Side-chain swaps in a minibinder for a bacterial CoA-binding protein

The target, a bacterial CoA-binding protein: MAEKRIIESINCFIHHNEPRDEEVTLLLKKARTIAIVGLSDTPTRDSHSVALYMMEKGYKIIPVNPKCSEILGEKSYPDLLSIPDKVDIVDIFRKTEFIAEIVDEAIKIKAGAVWMQLDLYHEQAARKAREAGLTVIESKCIKIEHAVLLG

The starting binder, 91 residues long: SQASLNYTYSMYKIHLGQILDIIKNRTGATPKMEKLTKQSQKFLKKAEKTKGMKMAKYLRKFKKKFSRLVKLVSEKLNIVLAAEAKQELNQ

Here is the predicted structure of the unmutated complex.
């Protein structure tokens, strides 16, 4: 039936290779601490807006930016390995060529999840993180997902 | 990227049109389908008028409402197709 094929094509496009909404909702409800790699001190940058939103929702935000000592009133670390606290979500705003190193660090610190922001993909790093037991989200804005799923 | 958002918008617009055609020509609309259609159209129009993170937000809101609409249409389509198949066997 042509109509069933149309519906299948639509569903394939909508749901292609994504965690289910229920899985993402559970992750966001359970997480307490988010390390934001590439968090900018510049208020007009998306990373700064996302950090403010997540702080306002009660998450502990750990900036990861070697160029800053403090962002949004929180100590900034040069890398994930230097963070003394447990990290539930590693939220990545860095270009694709930096993602593999960040994911290796996320695995080493046993983070719960790796979250790549809009238009960020890295198939090999995502596979490596999943094989290590981490939840992986690619090409989504954590602020938007929180607002839609929990807001 | 803005190009990626524009592509997603274009595909959603096509998909909404296809679902509306199925509703019109095969299933008919329930009140719940009508509500989800209006919500989906609202968010798609808002996405069209915006860029960047605002556009991404509206496309995501569209996706949530539209995926629910598609599920309801699929379920009703299956009922219609089953009824048609049963009538053909009785001839």
């Amino acid at each position: 039936m042509a109509e069933k094929r149309i519906i299948e094509s639509i569903n394939c496009f909508i749901h292609h290779n994504e965690p289910r909404d229920e899985e993402v909702t559970l992750l966001l409800k359970k997480a307490r601490t988010i390390a934001i790699v590439g968090l900018s001190d510049t208020p007009t940058r998306d990373s700064h807006s996302v950090a403010l939103y997540m702080m306002e929702k009660g998450y502990k935000i750990i900036p990861v930016n070697p160029k800053c000592s403090e962002i949004l009133g929180e100590k900034s670390y040069p890398d994930l390995l230097s963070i003394p606290d447990k990290v539930d979500i590693v939220d990545i705003f860095r270009k694709t060529e930096f993602i593999a190193e960040i994911v290796d660090e996320a695995i080493k610190i046993k983070a719960g999840a790796v979250w790549m922001q809009l238009d960020l993909y890295h198939e090999q790093a995502a596979r490596k993180a999943r094989e290590a037991g981490l939840t992986v989200i690619e090409s989504k804005c954590i602020k938007i997902e929180h607002a839609v799923l929990l807001g | 990227s803005q190009a990626s958002l524009n592509y997603t918008y274009s595909m959603y617009k096509i998909h909404l049109g296809q679902i509306l055609d199925i509703i019109k020509n095969r299933t008919g609309a329930t009140p719940k389908m009508e509500k989800l259609t209006k919500q989906s159209q609202k968010f798609l129009k808002k996405a069209e008028k915006t860029k960047g993170m605002k556009m991404a937000k509206y496309l995501r809101k569209f996706k949530k409402k539209f995926s629910r609409l598609v599920k309801l249409v699929s379920e009703k389509l299956n009922i219609v197709l089953a009824a048609e198949a049963k009538q053909e066997l009785n001839q």

The binder's first and third helices lie against a mostly helical site. There the target offers a hydrophobic strip of Ile6, Ile7, Ile10, Phe13 and Ile14, a second patch at Ile144 and Val148, and acidic residues including Glu3, Glu18, Asp21, Asp119 and Glu145. Every structure and binding change here comes from a computational model, not from measurement. Each variant makes swaps in the incumbent, the best binder so far, and is compared with it.

1. Problem: Does the variant with H15Y, Q18L, K63V and V70Q gain or lose affinity? Solution: It is predicted to lose affinity. Tyr15 and Leu18 keep their predecessors' contacts, and Gln70 adds a hydrogen bond to target Asn11. However, Val63 on helix 3 gives up lysine's salt bridge to target Glu18 and its hydrogen bond to the backbone of target Ile14. That is a plausible cause, though no swap is isolated.

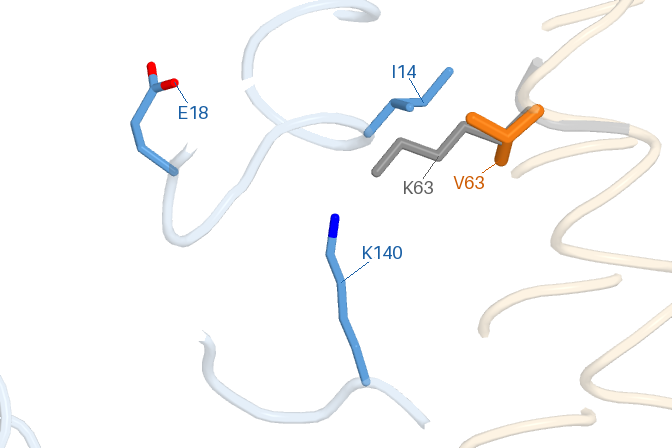
K63V beside target Ile14, Glu18 and Lys140, with the old side chain gray, the new one orange and target residues blue. Each close-up shows one of several predicted models, with close polar atoms joined by dashes; a bond that most other predictions lack is treated as absent in the text.

2. Problem: Is the binder worse after H15Q, on helix 1? Solution: No, it is predicted to bind better. Gln15 rests against target Ile10 and Phe13 just as histidine does, while binder Lys64 loses its packing on target Val148. These contacts do not explain the gain. H15Q joins the incumbent.

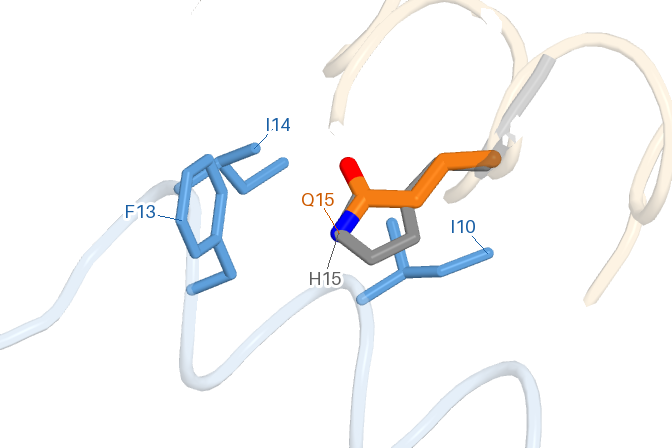
H15Q with target Ile10, Phe13 and Ile14.

3. Problem: Would the K54E variant outcompete the incumbent? Solution: Plausibly not; the model has them evenly matched. Neither lysine nor glutamate at this helix 3 position holds a lasting contact with the target, which probably makes the charge reversal harmless. The incumbent stays.

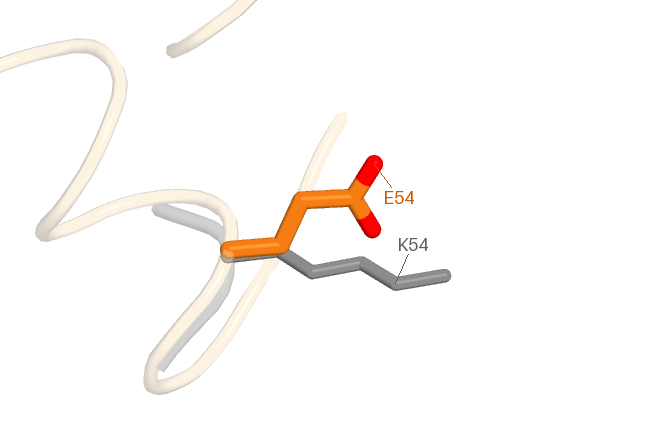
K54E, with no target residue near enough to draw.

4. Problem: True or false: S4N, T8F, M53D and R60N together change binding very little. Solution: False; predicted binding deteriorates sharply. Asn60 loses arginine's salt bridges to target Asp21 and Glu145, Asp53 leaves the pocket by target Asp46, Cys141 and Ile144, and Asn4 drops the hydrogen bond to target Asp119. The binder shifts, bringing Asn60 to target Tyr121 and Phe8 to target Phe13 and Glu123. The new contacts apparently cannot replace the old anchors.

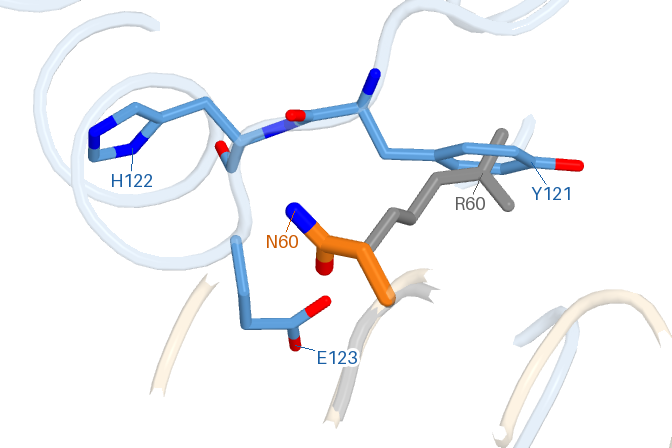
R60N with target Tyr121, His122 and Glu123, the old binder laid onto the new pose.

5. Problem: Does the variant with K54E and K64L gain or lose affinity? Solution: Neither; predicted affinity is essentially unchanged. Glu54 again finds no partner. Leu64, on helix 3, cannot make lysine's hydrogen bond to the backbone of target Val148 and only grazes that residue, so the bond seems dispensable. Neither swap is kept.

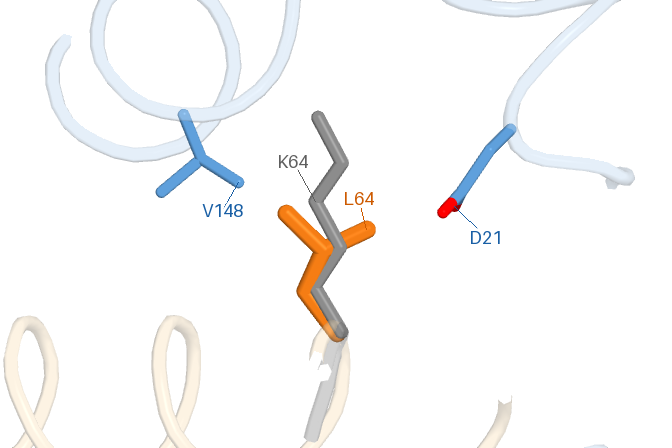
K64L with target Asp21 and Val148.

6. Problem: Is the binder worse than the incumbent after K63F? Solution: Yes, it is predicted to bind far worse. Phe63 lies against target Ile14 and His15, but its ring can supply neither the salt bridge to target Glu18 nor the backbone hydrogen bond to Ile14. This lone swap suggests that lysine's polar bonds outweigh both extra packing and relief from the like charge of nearby target Lys140.

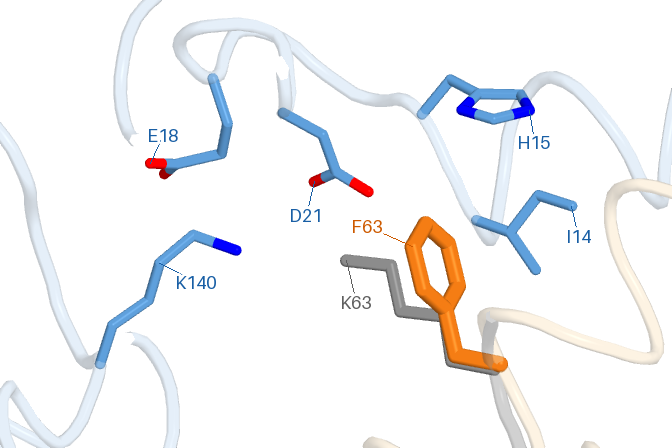
K63F with target Ile14, His15, Glu18, Asp21 and Lys140.

7. Problem: Would the variant with Q41E and K57L outcompete the incumbent? Solution: Yes, the prediction is that it would. Position 41, on helix 2, has no steady target contact before or after. Leu57, on helix 3, takes over lysine's packing on target Ile144, which binder Met53 stops touching. Leucine plausibly suits this nonpolar surface better than a charged residue, though its effect is not separated from that of Q41E. Both swaps carry forward.

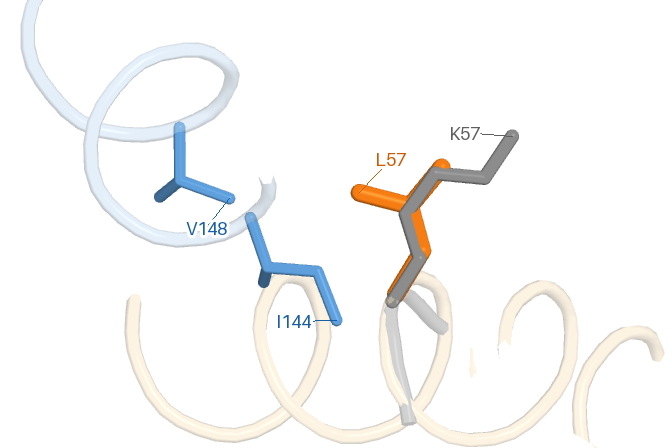
K57L with target Ile144 and Val148.

8. Problem: True or false: K61H and K63Y together change binding very little. Solution: False; computed binding deteriorates greatly. His61 gains packing on target Val148, and Tyr63 hydrogen-bonds to target His15 while still touching target Ile14. Yet the Glu18 salt bridge and the Ile14 backbone bond vanish, as with phenylalanine, again pointing to the value of Lys63.

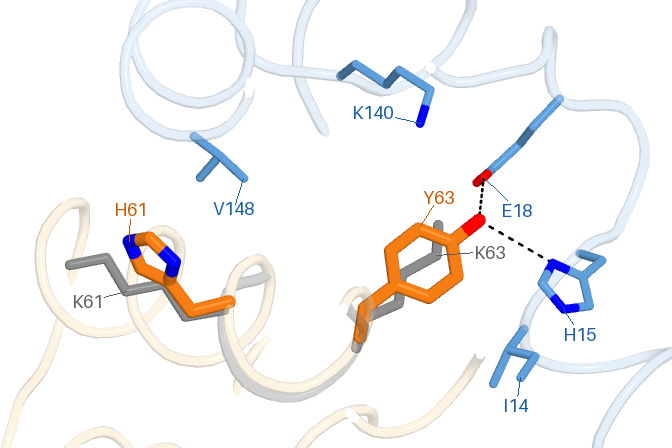
K63Y and K61H with target Ile14, His15, Glu18, Lys140 and Val148.

9. Problem: Does the D21T variant gain or lose affinity? Solution: Neither; modelled affinity stays about level. The binder's own Asp21, on helix 1, has no regular partner on the target, and threonine finds none either. Removing this charge seems to matter little, and the incumbent stands.

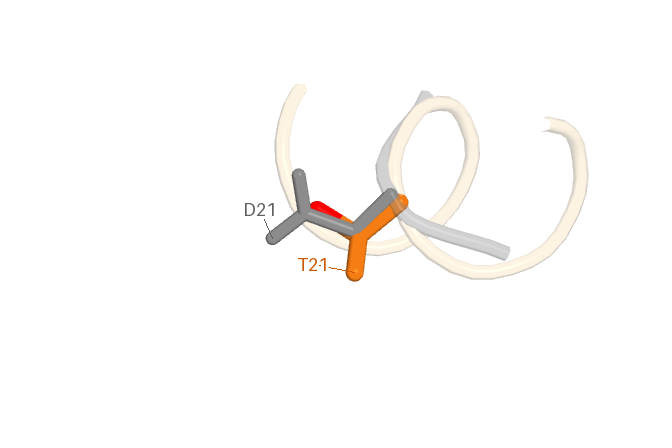
D21T, with no target residue close enough to show.

10. Problem: Is the binder worse after S1Q and R26H? Solution: No, it is predicted to bind about the same. At the N-terminus, Gln1 packs on target Asp119 in place of serine's backbone hydrogen bond. On helix 1, His26 trades arginine's salt bridge with target Glu3 for a hydrogen bond, and binder Met53 regains target Ile144. These exchanges may be minor or may cancel; neither swap is adopted.

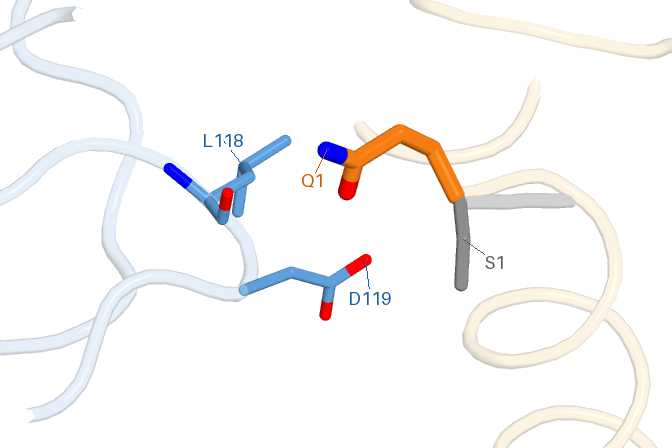
S1Q with target Leu118 and Asp119.

11. Problem: Would the variant with Q15N and M53K outcompete the incumbent? Solution: No, it is expected to lose badly. The shorter Asn15 no longer reaches target Phe13, and binder Val70 loses target Ile10. Lys53 forms a salt bridge with target Asp46 but abandons methionine's contact with target Cys141. Lost packing may outweigh the new charge pair, though either swap could be responsible.

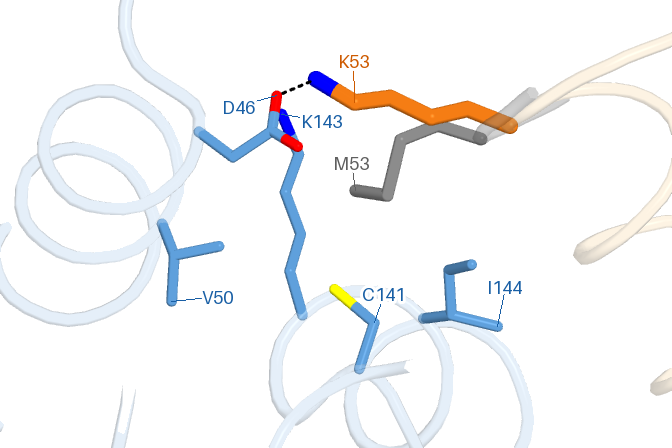
M53K with target Asp46, Val50, Cys141, Lys143 and Ile144.

12. Problem: True or false: S1K, D21T, K64L and E88K together change binding very little. Solution: False; predicted binding improves. Lys1 packs on target Asp119, replacing the backbone hydrogen bond, and Leu64 keeps packing on target Val148 without lysine's hydrogen bond. Thr21 and Lys88 make no sustained target contact. D21T and K64L each appear in an earlier neutral variant, so the added positive charge may help at this acidic site, but the contacts do not settle it. All four enter the incumbent.

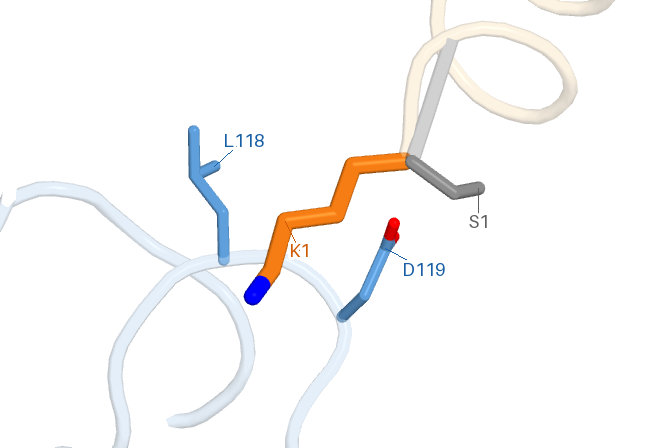
S1K with target Leu118 and Asp119.

13. Problem: Does the variant with L57I and L81G gain or lose affinity? Solution: It loses a great deal of predicted affinity. Ile57 still meets target Ile144, but Gly81 has no side chain to lay against target Lys4. Binder Ser4 and Met53 also lose target Asp119 and Asp46, respectively. Glycine and, less so, beta-branched isoleucine favor helices less than leucine does, so helix 3 may be unsettled.

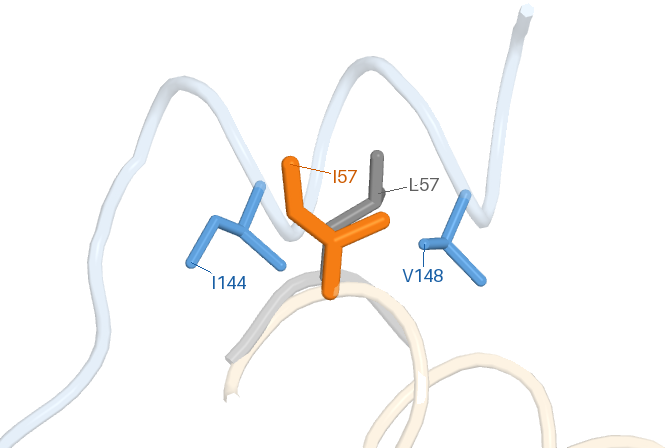
L57I with target Ile144 and Val148.

14. Problem: Is the binder worse after Q15L, R26N, K63R and F66L? Solution: Yes, it binds worse in the model. Leu15 preserves glutamine's contacts, but Asn26 loses the salt bridge to target Glu3, and the smaller Leu66 loses target Ile10. Arg63 pairs with target Asp21 instead of Glu18 and drops the backbone bond to target Ile14. Keeping the charge thus fails to reproduce lysine's contacts, though the blame may be shared.

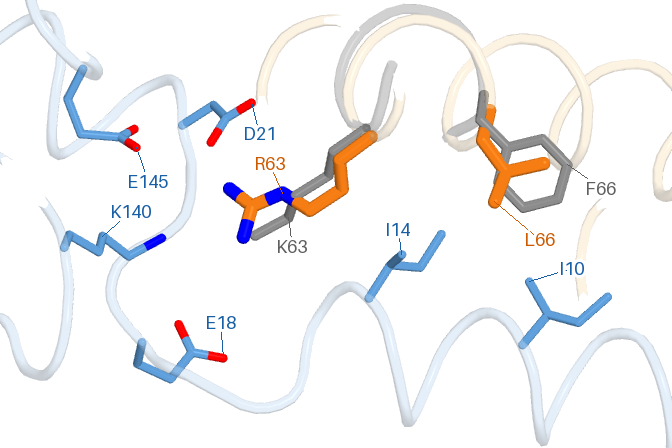
K63R and F66L with target Ile10, Ile14, Glu18, Asp21, Lys140 and Glu145.

15. Problem: Would the variant with Y12M, Q18N, R60Q and F66L outcompete the incumbent? Solution: No, it is predicted to lose by a wide margin. The model cannot place it reliably, so its contacts are unknown. The swaps remove the rings resting on target Phe13, Ile10 and Ile14, shorten the side chain on target Ile6, and take away the charge that pairs with target Asp21 and Glu145. Any of these could contribute.

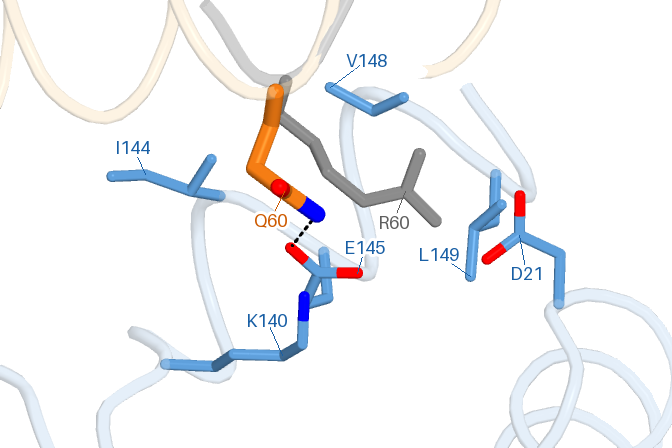
R60Q with target Asp21, Lys140, Ile144, Glu145, Val148 and Leu149.

16. Problem: True or false: Q15M and L57F together change binding very little. Solution: True, as modelled. Met15, close to glutamine in length, keeps target Ile10 and Phe13. Phe57 moves from target Ile144 to Val148, which binder Lys61 now also touches. One nonpolar contact seems to stand in for another, and the incumbent remains.

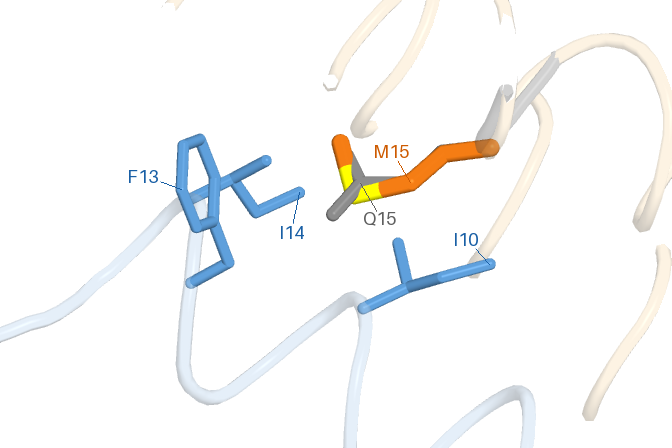
Q15M with target Ile10, Phe13 and Ile14.

17. Problem: Does the variant with S4R, Q15L, R60A and L64I gain or lose affinity? Solution: It is predicted to lose heavily. Arg4 gains a salt bridge to target Asp119 and packing on target Tyr121, while Leu15 and Ile64 retain the old contacts. Ala60, however, forfeits arginine's salt bridges and only brushes target Ile144, Glu145 and Val148, making it the likeliest cause.

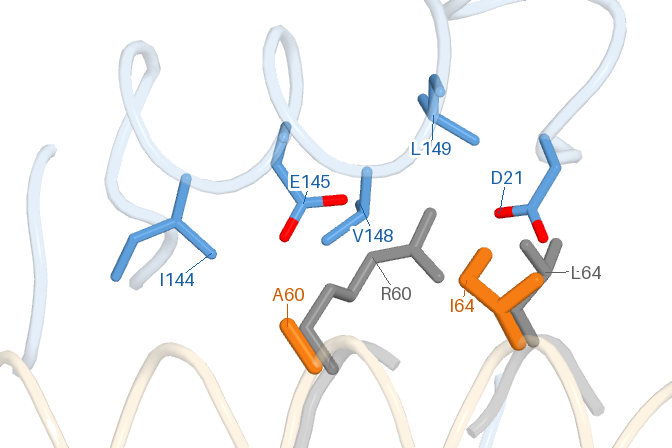
R60A and L64I with target Asp21, Ile144, Glu145, Val148 and Leu149.

18. Problem: Is the binder worse after K1S, Q15Y, L57K and R60F? Solution: Yes, its predicted binding is far worse. Tyr15 holds target Ile10 and Phe13, but the pose changes: Lys57 moves to target Tyr121, and Phe60 to target Tyr121, Glu138 and Ser139. Binder Ser1 and Ser4 lose target Asp119, and Met53 and Lys63 lose contacts too. Bulk at position 60 seemingly cannot replace arginine's charge, although the other swaps may contribute.

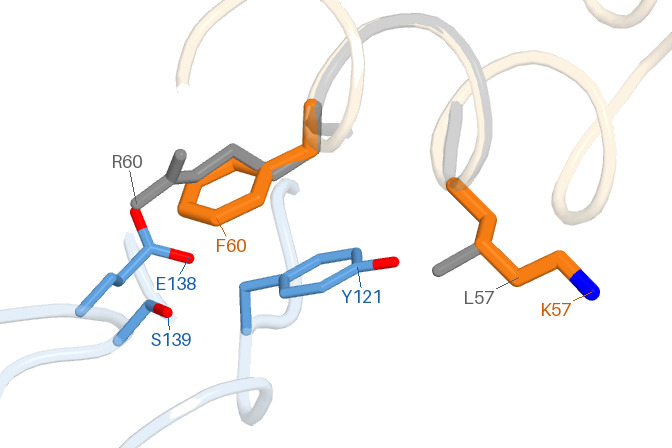
R60F and L57K with target Tyr121, Glu138 and Ser139, the old binder overlaid on the new pose.

The best design overall is variant 12, carrying S1K, H15Q, D21T, Q41E, K57L, K64L and E88K. It is predicted to bind far better than the start, with a confidently modelled interface.

Its sequence: KQASLNYTYSMYKIQLGQILTIIKNRTGATPKMEKLTKQSEKFLKKAEKTKGMKMALYLRKFKLKFSRLVKLVSEKLNIVLAAEAKQKLNQ

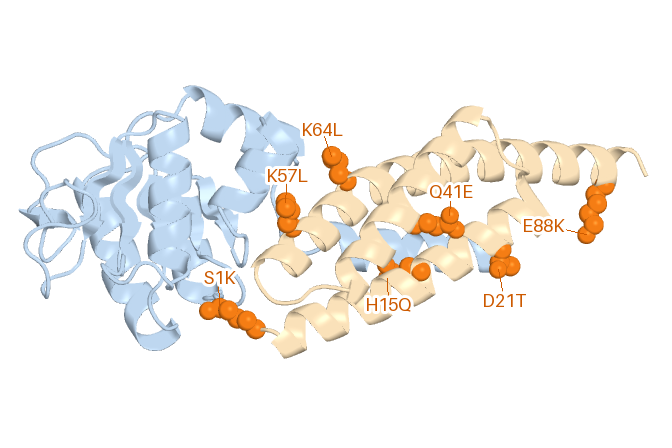
The final complex, with the target pale blue, the binder pale orange and side chains that differ from the start as orange spheres.

For this target, the predictions favor two positive anchors on binder helix 3. Lys63 bonds to target Glu18 and the Ile14 backbone, while Arg60 pairs with target Asp21 and Glu145 and lies across Ile144 and Val148. Every variant replacing either fares worse, although Arg60 is never changed alone.

Around these anchors, the model favors covering the target's nonpolar surface: Met53 by target Cys141, leucines at 57 and 64 on target Ile144 and Val148, and Phe66 on target Ile10 and Ile14. Binder Tyr7, Met11, Tyr12, Ile19 and Ile22 cover the hydrophobic strip from helix 1, where position 15 does best with glutamine and appears to tolerate methionine. Binder positions 21 and 54 look permissive. The clearest things to avoid are aromatic residues at 63 and loss of the charge at 60; on weaker evidence from combined swaps, so are a charge at 53, asparagine at 15, a smaller residue at 66 and glycine at 81.